Designing an antibody against a Bacteroidales HTH araC/xylS-type domain-containing protein

Target sequence: MSTKQLYRKIKQYLGITPVEFIRQIRLRKAAQLLEQKKFTVSEVMYMVGFSSPGYFSKCFATQFGCTPRSFLERPEC

Starting antibody Fv, numbered sequentially along each chain: VH: QVQLEQSGAEVKKPGSSVKVSCKASGPTYDEYWVSWVRQAPGQGLEWMGRIMPSLGAINYAQKFQGRVTFTADKSTATSYMELRSLKSEDTAVYYCARADYSSRRNALAVWGLGTTVTVSS VL: DIVMTQSPLSLPVIPGEPASISCRSSQSLLSPFFKESLDWYLQKPGQSPQLLIYLVSNRASGVPDRFSGSGSGTDFTLTISRVEAEDVGVYYCLQNLGYSPGTFGGGTKLEIK

All complexes here are modelled, and all binding outcomes are predicted from them, not measured.

1. Heavy-chain p.Ala109Asp and light-chain p.Leu30Gly replace residues without lasting target contact. The predicted effect is positive, and this candidate becomes the current lead. Neither new residue engages the target, but the pose shifts: heavy-chain Asn59 and Asn106 gain hydrogen bonds to the backbone of target Thr62 and Cys77, respectively, while heavy-chain Arg50 loses its bond to Thr62. Any benefit is probably indirect.

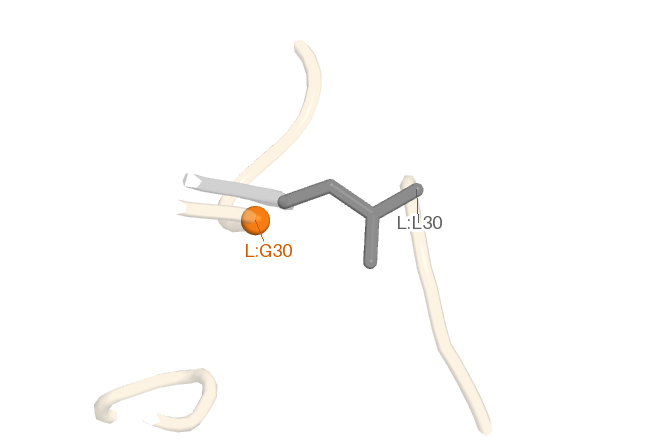
Light-chain p.Leu30Gly, with the old binder overlaid on the new pose (old side chains gray, new orange, target blue, though no target residue is near enough to draw). Only one of the repeated predictions is pictured each time, with dashes for its possible hydrogen bonds; the text goes by what most predictions agree on, which may be fewer bonds.

2. Heavy-chain p.Gly56Met and p.Arg105Lys alter a glycine grazing target Lys58 and an arginine with no persistent contact. The pair is predicted to be severely damaging. Neither adds an interaction, and heavy-chain Asn106 loses its bond to target Cys77. The contacts hardly explain so large a drop; the loop may need glycine's flexibility.

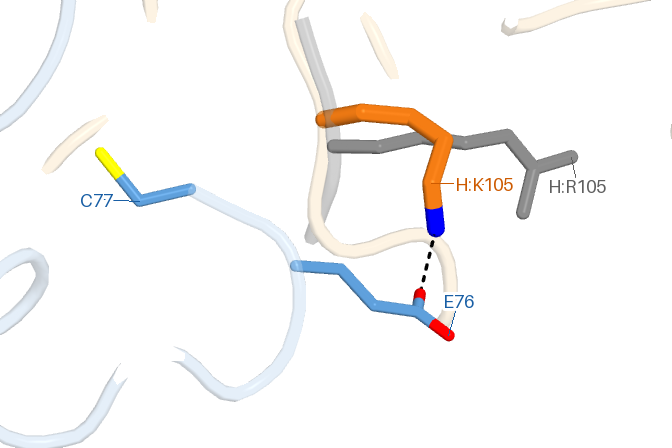
Heavy-chain p.Arg105Lys with target Glu76 and Cys77.

3. Heavy-chain p.Ile58Leu changes a residue brushing target Thr62, while light-chain p.Leu97Arg and p.Ser100Pro change residues with no firm contact. The combination is predicted to be advantageous, and all three mutations enter the current lead. Arg97 hydrogen-bonds to the backbone of target Phe64 and Cys77, while heavy-chain Asn106 lets go of Cys77. Arginine's long reach to backbone carbonyls plausibly helps, though its effect is not isolated.

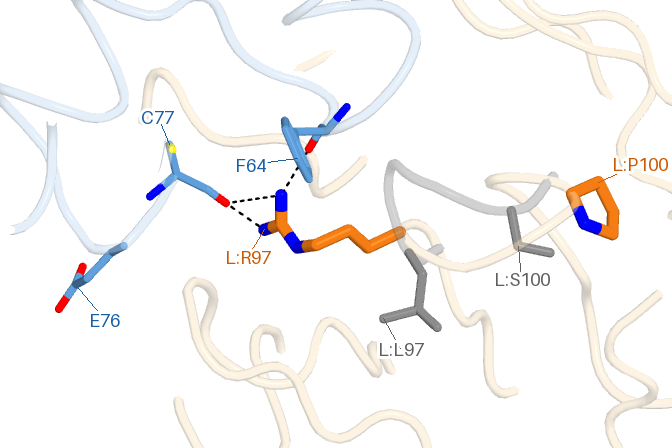
Light-chain p.Leu97Arg and p.Ser100Pro with target Phe64, Glu76 and Cys77.

4. Heavy-chain p.Glu31Leu replaces a hydrogen-bond partner of target Thr67 and Ser70; light-chain p.Pro32Phe replaces a proline skimming target Glu35. This candidate is expected to be a much weaker binder. Its placement on the target is too uncertain to read contacts from. Leucine cannot accept hydrogen bonds from those hydroxyls, one possible cause.

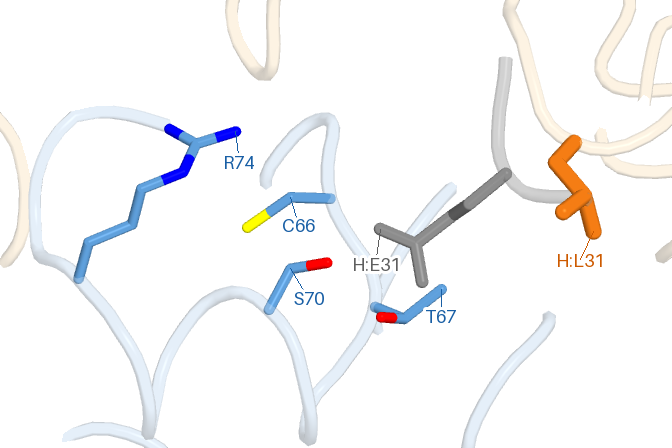
Heavy-chain p.Glu31Leu with target Cys66, Thr67, Ser70 and Arg74.

5. Heavy-chain p.Gly56Phe alters the glycine beside target Lys58, and light-chain p.Phe33Tyr alters a ring resting against target Ala31, Gln32 and Phe71. The predicted effect is strongly negative. Phe56 gains nothing, while Tyr33 leaves Ala31 and Phe71 to lie against Gln32 and Glu35. Its hydroxyl may suit that nonpolar patch poorly, or losing the glycine may be costly, as suspected in candidate 2.

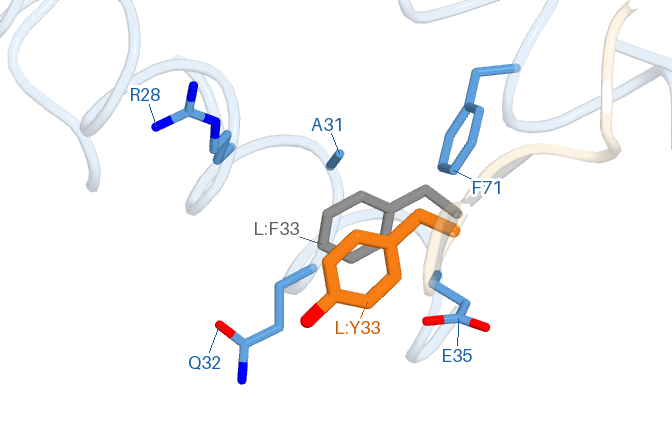
Light-chain p.Phe33Tyr with target Arg28, Ala31, Gln32, Glu35 and Phe71.

6. Heavy-chain p.Trp33Val replaces an indole that covers target Ala61 and Gly65 and hydrogen-bonds to the Gly65 backbone. Light-chain p.Phe33Ile replaces the ring on target Ala31, Gln32 and Phe71. Together they are predicted to be damaging. Val33 scarcely reaches Gly65, and Ile33 loses Phe71. Smaller aliphatic groups apparently cover less of these surfaces, and valine's side chain cannot donate the hydrogen bond.

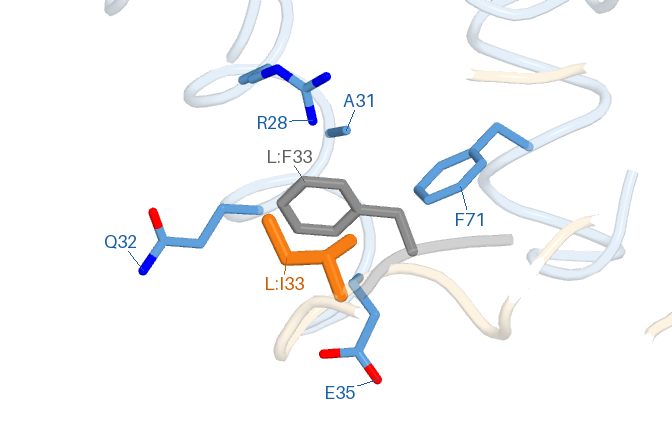
Light-chain p.Phe33Ile with target Arg28, Ala31, Gln32, Glu35 and Phe71.

7. Heavy-chain p.Asn59Asp changes the residue bonded to the target Thr62 backbone, and light-chain p.Pro32Ile changes the proline near target Glu35. A far weaker binder is expected. The antibody adopts a different pose, with Asp59 salt-bridged to target Lys58 and Ile32 against target Leu14 and Phe21. Aspartate cannot donate to a carbonyl as asparagine does, which may undermine the earlier arrangement.

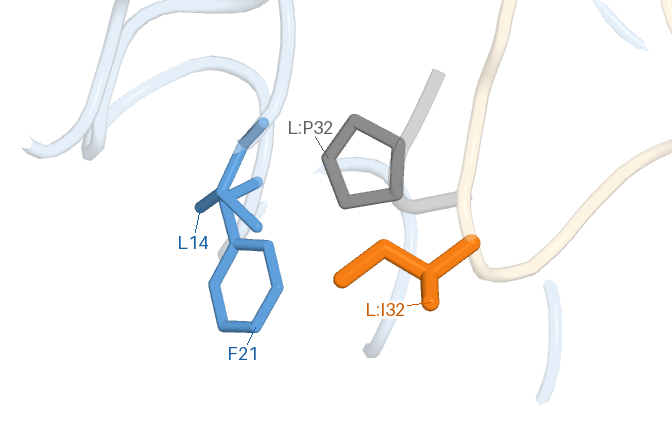
Light-chain p.Pro32Ile with target Leu14 and Phe21, the old binder overlaid on the new pose.

8. Heavy-chain p.Leu55Phe and p.Asn59His change residues contacting target Ser57 and Lys58, and the Thr62 backbone, respectively. Light-chain p.Phe33His changes the ring on target Ala31, Gln32 and Phe71. The predicted effect is negative. Yet Phe55 adds target Gly54 and Thr67, His59 retains the backbone bond, and His33 keeps its neighbours while bonding to target Glu35. These contacts do not explain the decline, although burying polar histidine may carry a cost.

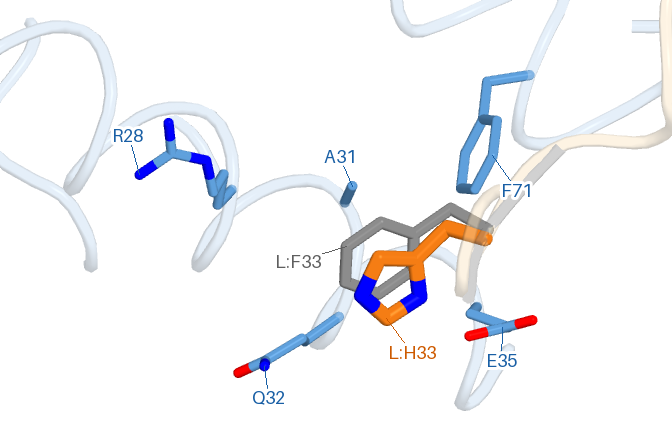
Light-chain p.Phe33His with target Arg28, Ala31, Gln32, Glu35 and Phe71.

9. Heavy-chain p.Leu55Val shortens the residue on target Ser57 and Lys58, and light-chain p.Pro32Glu replaces the proline skimming target Glu35. This candidate is expected to be a stronger binder and becomes the current lead. Val55 keeps both contacts, and heavy-chain Ala57 settles against target Ala61 and Thr62. Glu32 forms a salt bridge with target Arg28 and a hydrogen bond with target Gln32. Complementary charge and a closer fit may both contribute.

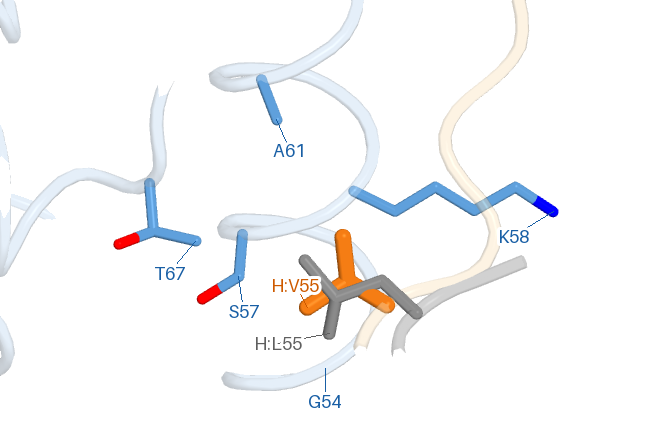
Heavy-chain p.Leu55Val with target Gly54, Ser57, Lys58, Ala61 and Thr67.

10. Heavy-chain p.Trp33Thr and p.Leu58Thr replace the indole on target Ala61 and Gly65 and a leucine grazing target Thr62. The mutations are predicted to be damaging. Thr58 stays peripheral, while Thr33 has no lasting contact. Threonine is probably too short to replace tryptophan's packing and backbone bond.

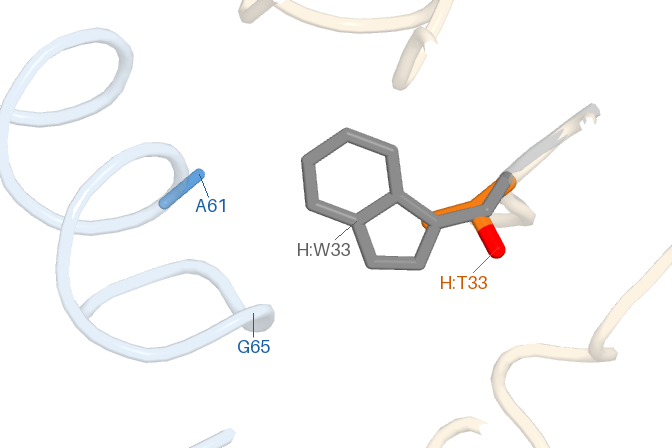
Heavy-chain p.Trp33Thr with target Ala61 and Gly65.

11. Heavy-chain p.Val55Tyr enlarges the residue on target Ser57 and Lys58; light-chain p.Glu32Arg reverses the charge paired with target Arg28. The predicted effect is sharply negative. Arg32 pairs with target Glu35 instead, and Tyr55 extends to target Gly54 and Thr67, while heavy-chain Ala57 loses target Ala61 and Thr62. The ring may prop the loop away, and the new salt bridge may be a poor substitute.

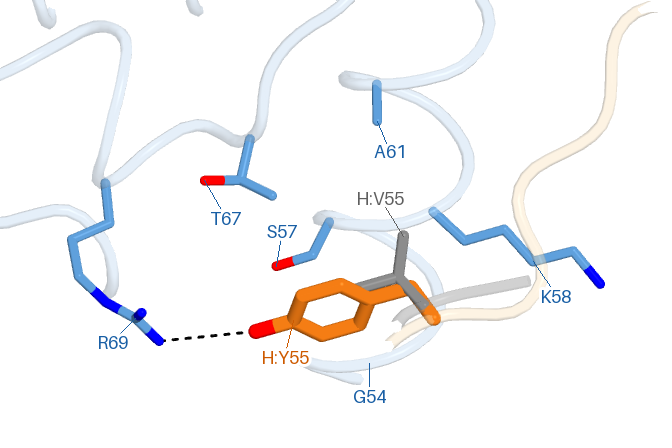
Heavy-chain p.Val55Tyr with target Gly54, Ser57, Lys58, Ala61, Thr67 and Arg69.

12. Heavy-chain p.Trp33Ser and p.Ser103Lys replace the indole on target Ala61 and Gly65 and a serine just reaching target Arg74. The expected result is a much weaker binder. Neither new residue holds a contact, and heavy-chain Glu31 trades target Thr67 for a salt bridge with target Arg69. Losing tryptophan may unsettle its neighbours, and lysine's charge may be unwelcome near Arg74.

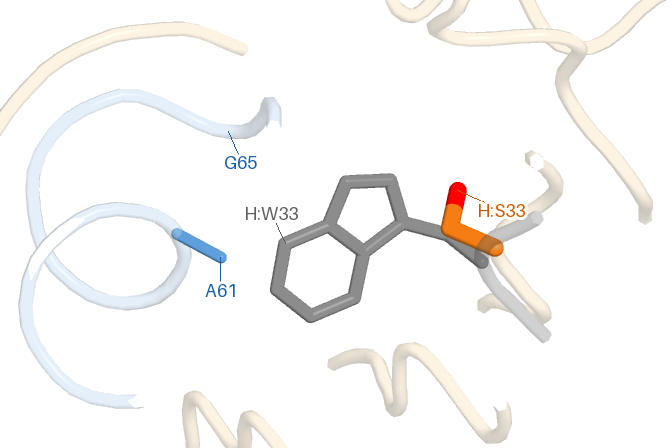
Heavy-chain p.Trp33Ser with target Ala61 and Gly65.

13. Heavy-chain p.Met52Tyr changes a residue on target Ala61. Light-chain p.Phe33Val and p.Phe34Lys replace rings that both touch target Phe64 and Phe71, the first also spanning Arg28 to Glu35, the second Glu76 and Cys77. The set is predicted to be highly damaging. Tyr52 moves to target Thr67, Val33 retains only Ala31 and Phe64, and Lys34 keeps Phe71 and bonds to the Cys77 backbone. Dismantling the aromatic cluster is a likely cause.

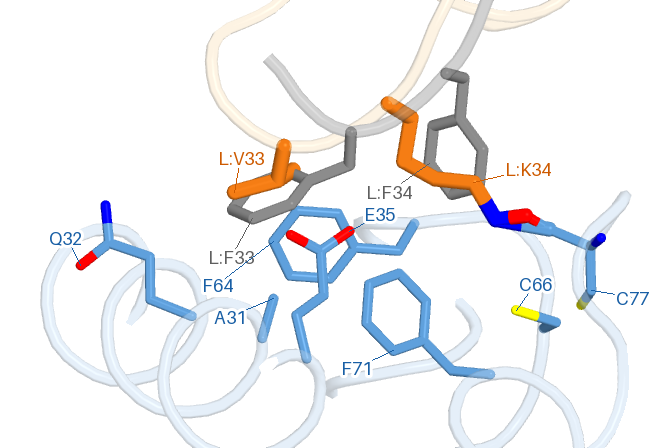
Light-chain p.Phe33Val and p.Phe34Lys with target Ala31, Gln32, Glu35, Phe64, Cys66, Phe71 and Cys77.

14. Heavy-chain p.Glu31Ser and p.Val55Gln replace the glutamate bonded to target Thr67 and Ser70 and the valine on target Ser57 and Lys58. The predicted effect is negative. Ser31 only brushes Thr67, and Gln55 exchanges Ser57 for Thr67. Serine, although polar, seems too short to sustain glutamate's hydrogen bonds.

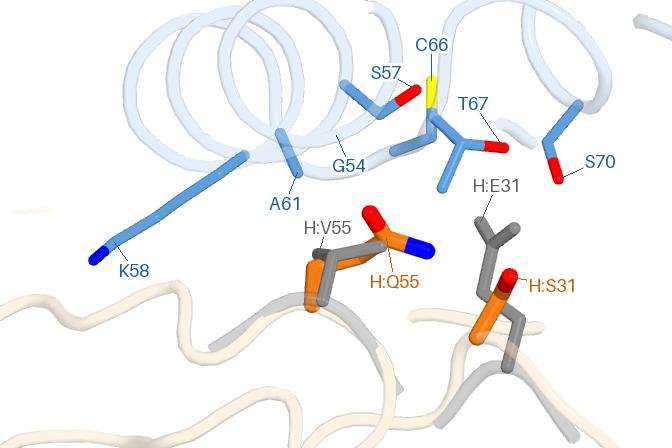
Heavy-chain p.Val55Gln and p.Glu31Ser with target Gly54, Ser57, Lys58, Ala61, Cys66, Thr67 and Ser70.

15. Heavy-chain p.Leu58Tyr changes the leucine grazing target Thr62; light-chain p.Phe33Met changes the ring between the target's Arg28–Glu35 stretch and its Phe64 and Phe71. A weaker binder is expected. Tyr58 adds nothing, Met33 keeps only target Ala31 and Gln32, and light-chain Glu32 loses its salt bridge and hydrogen bond. The phenyl ring may both fill this site and position its neighbour.

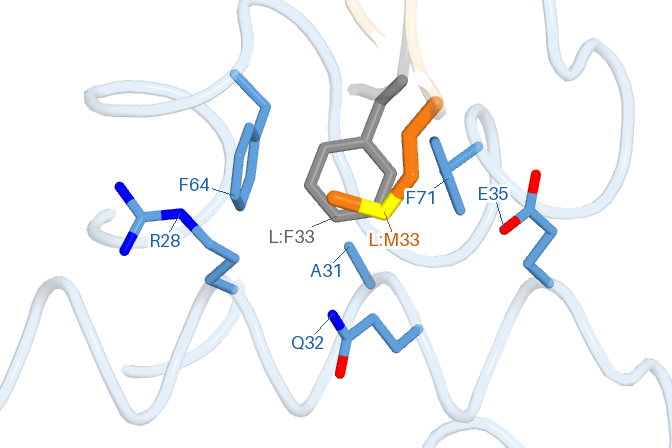
Light-chain p.Phe33Met with target Arg28, Ala31, Gln32, Glu35, Phe64 and Phe71.

16. Light-chain p.Glu32Leu replaces the partner of target Arg28 and Gln32, and light-chain p.Arg97Val replaces an arginine now bonded to the target Glu76 backbone. The pair is predicted to be damaging. Neither replacement maintains a contact, presumably because nonpolar side chains cannot supply the charge or hydrogen bonds.

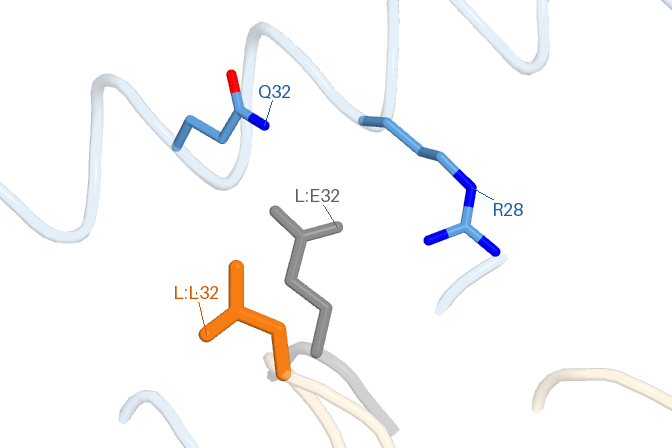
Light-chain p.Glu32Leu with target Arg28 and Gln32.

Candidate 9 is the best overall, with a confidently modelled interface, and is expected to be a far stronger binder than the start. It carries heavy-chain p.Leu55Val, p.Ile58Leu and p.Ala109Asp, and light-chain p.Leu30Gly, p.Pro32Glu, p.Leu97Arg and p.Ser100Pro.

Final sequence: VH: QVQLEQSGAEVKKPGSSVKVSCKASGPTYDEYWVSWVRQAPGQGLEWMGRIMPSVGALNYAQKFQGRVTFTADKSTATSYMELRSLKSEDTAVYYCARADYSSRRNALDVWGLGTTVTVSS VL: DIVMTQSPLSLPVIPGEPASISCRSSQSLGSEFFKESLDWYLQKPGQSPQLLIYLVSNRASGVPDRFSGSGSGTDFTLTISRVEAEDVGVYYCLQNRGYPPGTFGGGTKLEIK

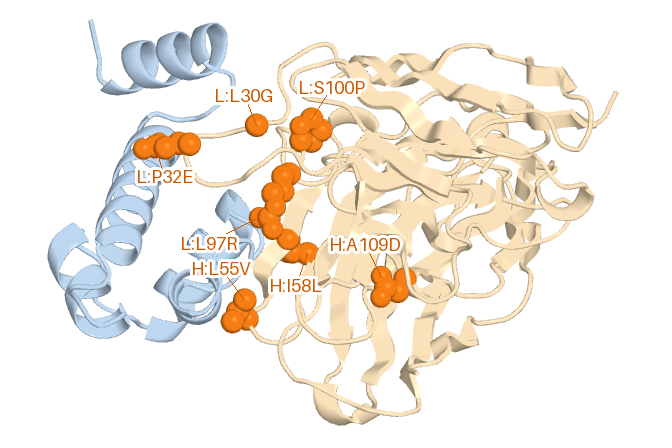
The final complex, target pale blue and binder pale orange, with side chains that differ from the start as orange spheres.

Mutations always come in groups here, so single-position preferences are inferences. In the light chain, the predictions favor phenylalanines at 33 and 34 against target Phe64 and Phe71, an acidic residue at 32 facing target Arg28 and Gln32, and a long hydrogen-bond donor at 97 for the target's C-terminal backbone.

In the heavy chain, they favor glutamate at 31 for target Thr67 and Ser70, tryptophan at 33 over target Ala61 and Gly65, a compact nonpolar residue at 55 against target Ser57 and Lys58, and asparagine at 59 for the target Thr62 backbone. They argue against shrinking heavy-chain Trp33, adding bulk at heavy-chain 55 or 56, replacing light-chain Phe33 even with another ring, and exchanging the charged anchors for nonpolar side chains.